# Fitting a minibinder to a surface of rings and charges

An aromatic ring rewards a close, greasy neighbor, while a charged side chain needs water or a polar partner. This site on an ASCH domain-containing protein mixed the two, so a binder had to cover the rings without stranding the charges.

Target sequence: MADLHLALKGEYFDAIKAGTKTEEYRLCTPYWMKRLASPFGLYDRIVLTRGYPHHDDADRRLVLPWQGYTIKQITHPHFGPDPVTVYAIGVRIDDMGHR

Starting minibinder, 94 residues: GLSLIIRPAEVDGNPFVVIEQASGVPVILPLDAYVSDPENLTAEAREEGKDIRVDLRDPNGDTVEISFSPGEVINLAPPDAELTVSEEPIYEVN

In silico complex, binder last:
Amino acid sequence: MADLHLALKGEYFDAIKAGTKTEEYRLCTPYWMKRLASPFGLYDRIVLTRGYPHHDDADRRLVLPWQGYTIKQITHPHFGPDPVTVYAIGVRIDDMGHR
Amino acid sequence: GLSLIIRPAEVDGNPFVVIEQASGVPVILPLDAYVSDPENLTAEAREEGKDIRVDLRDPNGDTVEISFSPGEVINLAPPDAELTVSEEPIYEVN
């Protein structure tokens, strides 16, 4: 059983924690293909952090059940002005805790 | 005192950072979609209480805030990953 760890900008972490952001994006690259194609269904949880906080700072950490991903095309300022293809990783908080 | 070397790195073109501590234990972290210009990072480091704080910044104003205990083992590279570490540090003290 493995956890997927994602560090986020503060505004994205805060939006996920507030329930207003339900997907987190990563470019469809060989690196992300390897991390996400590593056995789907073997991730138990996704661990989100606000940056890389000290290990005892629970306020900057959010643990969710692994929810899978979809593939979509988006335009996002972080990735530049043109549309890009991303893995859209589910980060919905309505199912928090152990499952 | 504080003795660190901070080097940019990558795995399959994905940006990482390596923070080399005096103990010889590195901190290895992906930068993911965190910074938009990872080839032009600057770094600052300081002690904060019992912890070490590292701030990485790119020219676009994106920042990565990193906190850890001295000697803490943190390696977030995939287990079979080939890490390519830059010869030139972006921060070097001691």
């Amino acid at each position: 059983m493995a956890d997927l760890h994602l560090a986020l900008k503060g505004e994205y972490f805060d939006a996920i924690k507030a329930g207003t952001k339900t997907e987190e994006y990563r470019l469809c690259t060989p690196y992300w293909m390897k991390r996400l194609a590593s056995p789907f269904g073997l991730y138990d949880r996704i661990v989100l952090t606000r940056g890389y906080p000290h290990h005892d700072d629970a306020d900057r950490r959010l643990v969710l059940p692994w929810q899978g991903y979809t593939i979509k095309q988006i335009t996002h300022p972080h990735f530049g002005p043109d549309p890009v293809t991303v893995y859209a990783i589910g980060v919905r908080i309505d199912d928090m805790g152990h499952r | 005192g504080l003795s660190l070397i901070i080097r940019p790195a990558e795995v399959d073109g994905n940006p990482f950072v390596v923070i080399e501590q005096a103990s010889g234990v590195p901190v290895i972290l992906p930068l993911d979609a965190y910074v938009s210009d990872p080839e032009n990072l600057t770094a600052e480091a300081r002690e904060e209480g019992k912890d070490i704080r590292v701030d990485l910044r790119d020219p676009n104003g994106d920042t990565v805030e990193i906190s850890f205990s001295p000697g803490e083992v943190i390696n977030l590279a995939p287990p079979d990953a080939e890490l390519t570490v830059s010869e030139e540090p972006i921060y070097e003290v001691n």

Every structure and outcome here came from computer prediction rather than measurement. Each candidate was made from, and compared with, the best design so far, called the template.

## Around the target's Tyr52 and Tyr31

The first swap, L29I, altered a binder strand leucine that rested against the target's Tyr52. It appeared to impair predicted binding. Isoleucine still met the ring, but the binder's Ser67 lost its packing against target His54. Branching closer to the backbone may have disturbed the fit.

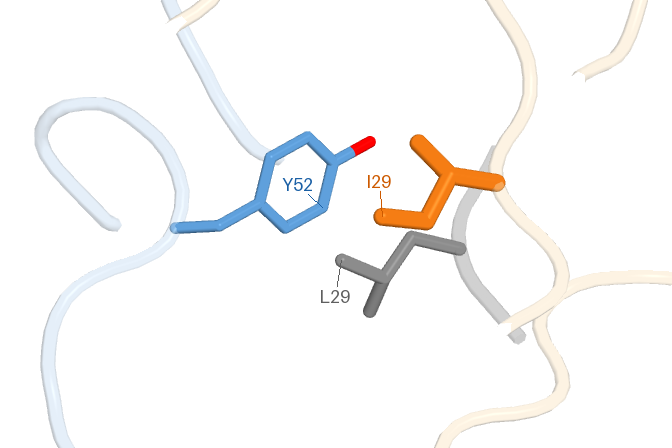
L29I beside target Tyr52, with the old side chain in gray, the new one in orange and the target in blue. Throughout, dashed lines are the polar contacts of just the one model drawn; the text goes by what most predictions agree on, which may be fewer bonds.

The next candidate combined N14W, D32W and E72L. The binder's Asn14 had touched target Tyr31, its Asp32 lay against target Trp32, and its Glu72 grazed target His55. The computed verdict was strongly destabilizing for binding. No reliable bound arrangement emerged. The tryptophans may have been too bulky, but no single swap could be blamed.

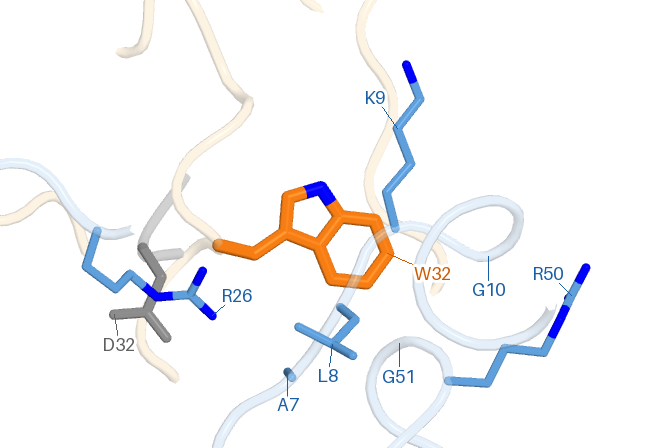
D32W with target Lys9, Arg26, Arg50 and their neighbors.

N14V alone changed the strand asparagine beside target Tyr31. Relative to the template, it was predicted to bind worse. Valine kept that contact, and the binder's Asp32 even gained hydrogen bonds, so the contacts did not explain the decline.

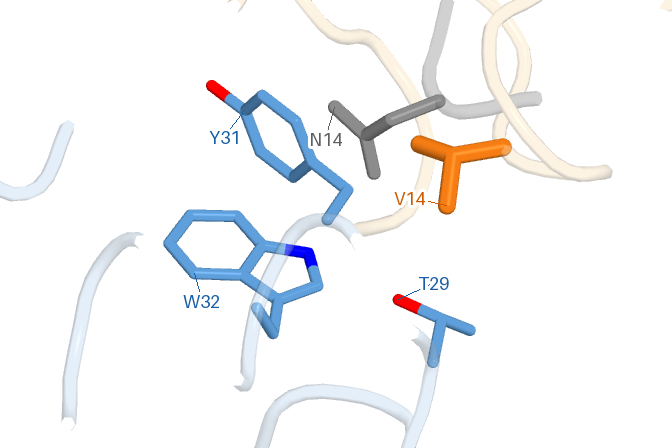
N14V near target Thr29, Tyr31 and Trp32.

P78Y replaced a binder loop proline that also leaned on target Tyr31. It appeared to leave predicted binding about the same. The tyrosine additionally reached the target's Lys34 and Arg35, hydrogen bonding to the lysine. Contacts with such flexible side chains may be worth little.

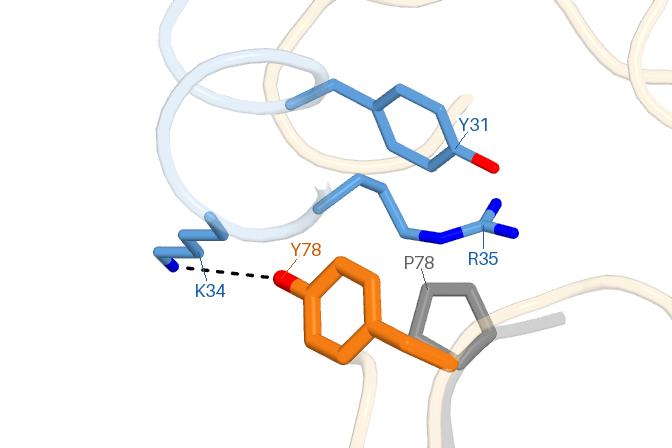
P78Y with target Tyr31, Lys34 and Arg35.

E65L removed a binder glutamate that formed a salt bridge with target Arg60 and a backbone hydrogen bond with target Tyr52. The modelled verdict was neutral. Leucine lost the bridge but kept the backbone pairing, suggesting that the charge was dispensable.

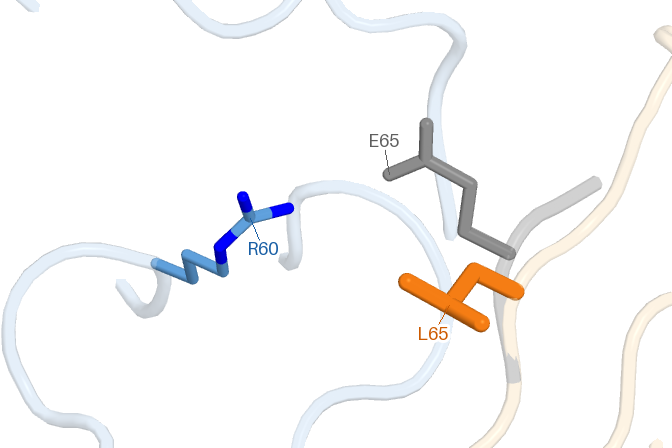
E65L beside target Arg60.

L29K returned to the binder leucine against target Tyr52. This candidate was expected to bind far worse than the template. It could not be placed on the target with confidence, plausibly because burying a charge is costly. Together with L29I, this suggested that both greasiness and shape mattered here.

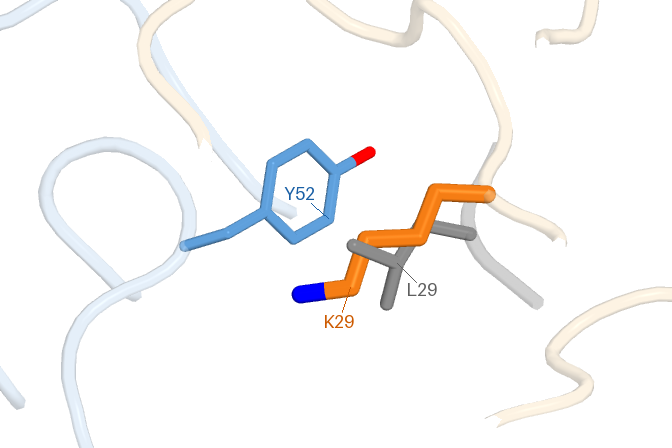
L29K beside target Tyr52.

## From the target's Lys9 across to Trp32

V11F, Y34H and I66T came together, at binder residues that touched the target's Tyr31, Lys9 and Tyr52, respectively. The set appeared to weaken predicted binding. Threonine retained its contact, but the phenylalanine and histidine only skimmed their partners. Looser packing may have been responsible.

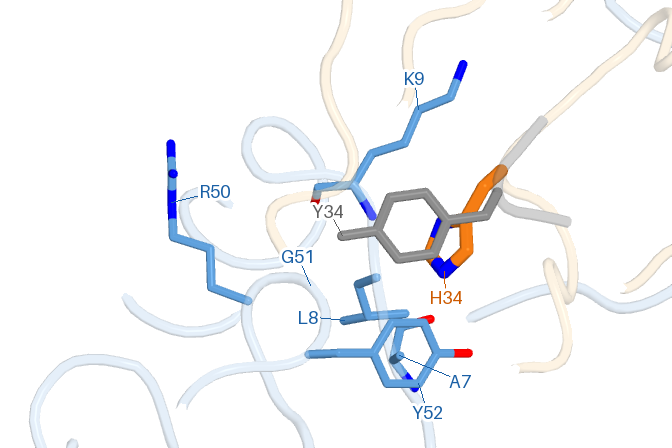
Y34H with target Lys9, Arg50, Tyr52 and nearby residues.

Another candidate paired N14V, beside target Tyr31, with E72Q, at the loop glutamate that brushed target His55. The computed verdict was destabilizing for binding. Valine still met the ring, while glutamine had no lasting partner. Given its earlier showing alone, N14V could have accounted for the loss.

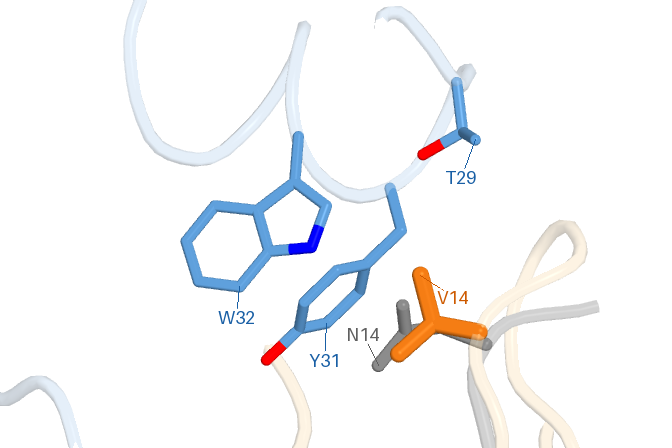
N14V alongside target Thr29, Tyr31 and Trp32.

V64W enlarged a binder strand valine that sat against target Tyr52. It was predicted to bind better and became the template. Tryptophan lay against target Lys9 instead, and the binder's Asp12 and Asp32 gained hydrogen bonds to the target backbone. A broad indole ring suits both the hydrocarbon stem and the positive tip of a lysine, which may explain the gain.

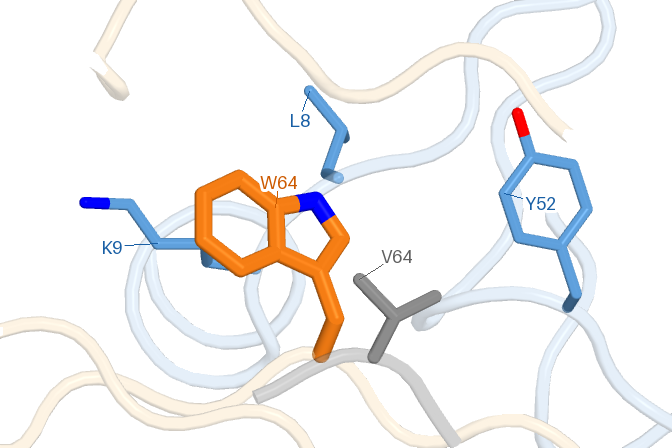
V64W with target Leu8, Lys9 and Tyr52.

## The target's Phe79 pocket and its surroundings

N14E, Y34L and S67N followed. In the new template, binder Asn14 touched target Tyr31 and hydrogen bonded to Trp32, while binder Tyr34 lay among the target's Lys9, Tyr12, His76, His78 and Phe79. Binder Ser67 hydrogen bonded to the target's Tyr52 backbone and to Arg60. The trio appeared to improve predicted binding, and all three were carried forward.

The binder's Glu14 and Asn67 preserved those interactions, with Asn67 also touching target Pro53. The larger change was at binder Leu34, which settled among the target's Tyr25, Leu27, Ile74, His76, Phe79 and Val86. Nearby, binder Asp32 gained a salt bridge to target Arg26. Leucine plausibly suited this mostly nonpolar pocket, although no candidate isolated its contribution.

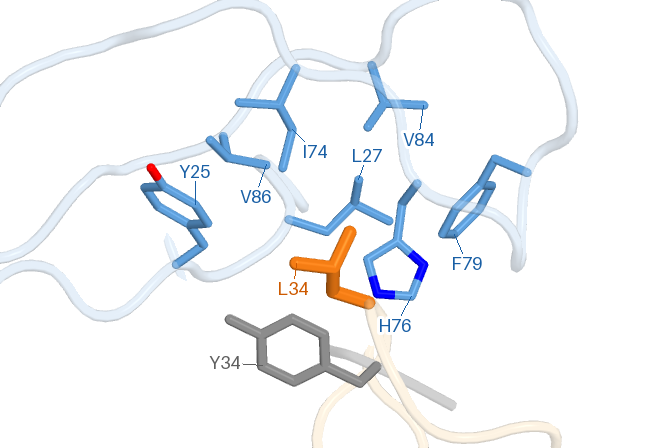
Y34L among target Tyr25, Leu27, Ile74, His76, Phe79, Val84 and Val86.

V35L was then paired with N67S. Binder Val35 touched the target's Lys9, Tyr12 and His76, while binder Asn67 engaged target Tyr52, Pro53 and Arg60. The modelled verdict was neutral, and the template stayed. Both replacements kept their backbone hydrogen bonds, which may have mattered more than side chain size.

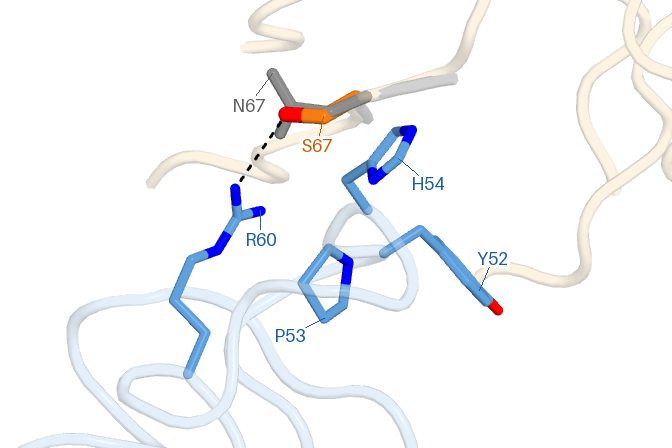
N67S with target Tyr52, Pro53, His54 and Arg60.

E14P replaced the binder glutamate that touched target Tyr31 and hydrogen bonded to Trp32. Relative to the template, it was predicted to bind far worse. Proline kept the packing but lost the hydrogen bond, and binder Asp12 let go of target Tyr31. With no backbone NH and little freedom to rotate, proline probably also strained the strand.

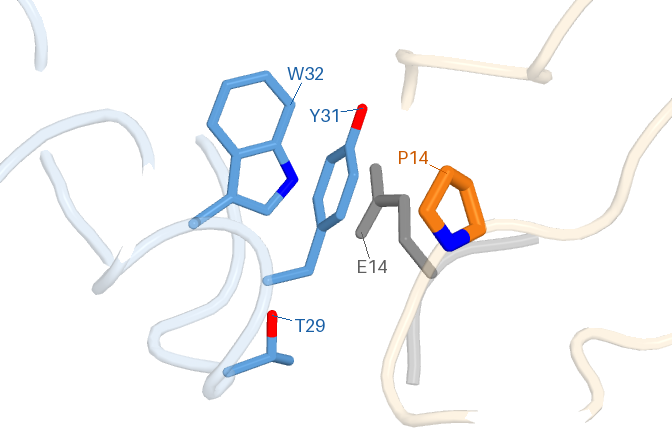
E14P near target Thr29, Tyr31 and Trp32.

F16Y and K50D changed a binder strand phenylalanine against target Tyr31 and a binder loop lysine with no consistent target partner. The pair appeared to strengthen predicted binding and entered the template. Neither new residue held a steady contact. Elsewhere, binder Asp32 gained contacts with target Arg26 and Trp32, and binder Val35 reached target His78, while binder Asp12 lost its hold on target Tyr31. The benefit may have been indirect, but the contacts did not settle its source.

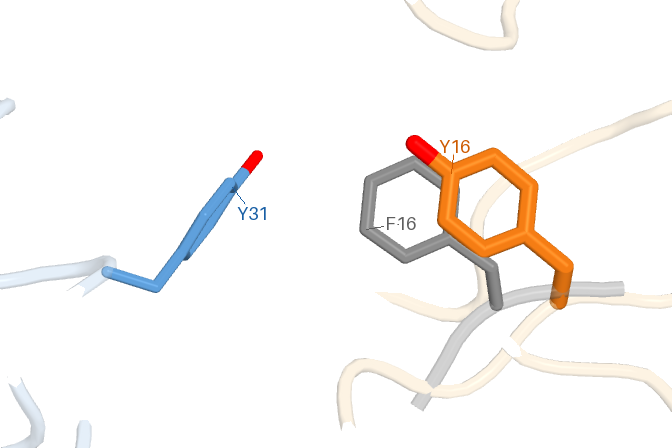
F16Y with target Tyr31.

## The target's His78 loop and Tyr52 edge

V35E, D62K and I66M came next. Binder Val35 nestled against the target's His76, His78 and Phe79, binder Asp62 lay by target Lys9 and Glu11, and binder Ile66 touched target Tyr52. The computed verdict was severely destabilizing for binding, with no dependable placement of the binder. Pushing a carboxylate into the ring cluster was one plausible cause, as was putting a lysine beside target Lys9.

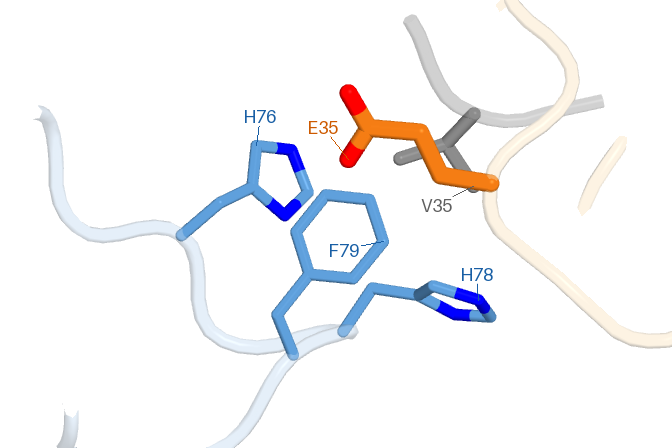
V35E, overlaid on the template's pose, with target His76, His78 and Phe79.

V35L and I66V changed the binder valine in that same cluster and the isoleucine on target Tyr52. The candidate was expected to bind far worse than the template. Both replacements kept their packing partners, but position 35 lost its backbone hydrogen bond to target Lys9, and binder Thr63 lost its own to target Glu11. Since V35L had been tolerated alongside N67S, either I66V or the changed template may have made the difference.

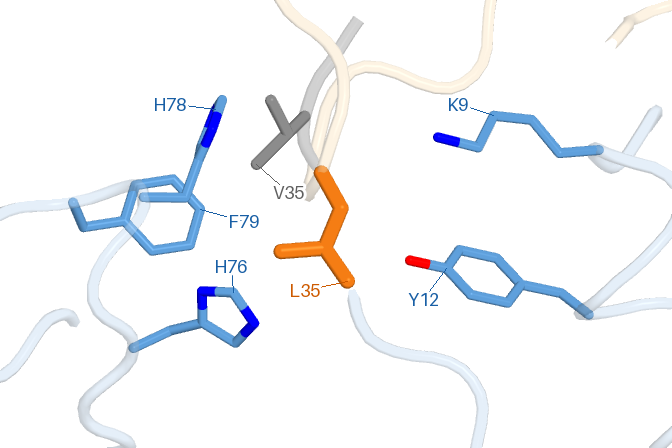
V35L with target Lys9, Tyr12, His76, His78 and Phe79.

V35L was also combined with the reversions W64V and N67S. The outgoing binder residues had engaged, in order, the target's ring cluster, its Lys9, and its Tyr52 and Arg60. The set appeared to impair predicted binding. The binder shifted: its Ser67 met target His54, its Leu35 and Val64 made only glancing contact, and its Leu34 left target Tyr25. Losing the tryptophan probably contributed, given its earlier benefit alone.

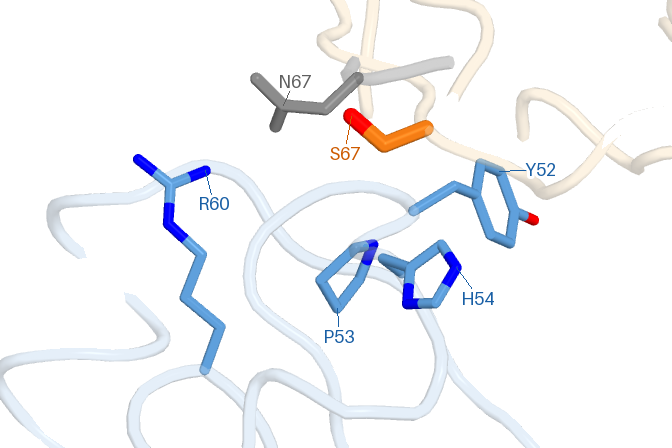
N67S beside target Tyr52, Pro53, His54 and Arg60.

## What this target wants from a binder

The best design carried N14E, F16Y, Y34L, K50D, V64W and S67N. It was predicted to bind far better than the start, with a confidently modelled interface.

Final sequence: GLSLIIRPAEVDGEPYVVIEQASGVPVILPLDALVSDPENLTAEAREEGDDIRVDLRDPNGDTWEINFSPGEVINLAPPDAELTVSEEPIYEVN

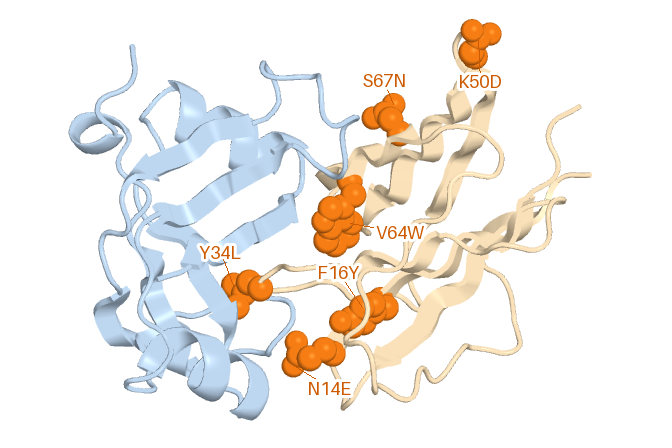
The final complex, with the target in pale blue, the binder in pale orange and the side chains that differ from the start as orange spheres.

The predictions favored a binder strand anchored through its backbone, with positions 65 and 67 paired to target Tyr52 and position 63 to target Gly10. Nonpolar binder residues Leu29, Pro30, Ile66 and Leu76 surrounded that tyrosine. Tryptophan at binder position 64, against target Lys9, was the only swap predicted to help on its own.

In the binder loop, the favored arrangement had Asp32 by target Arg26 and Trp32, Leu34 in the nonpolar pocket, and compact Val35 against target His76, His78 and Phe79. Binder position 14, beside target Tyr31, did best with polar asparagine or glutamate.

The predictions disfavored isoleucine or lysine at binder position 29, and valine or proline at 14. Tryptophans at 14 and 32, glutamate at 35, lysine at 62 and replacements for Ile66 also looked risky, although those appeared only in combinations.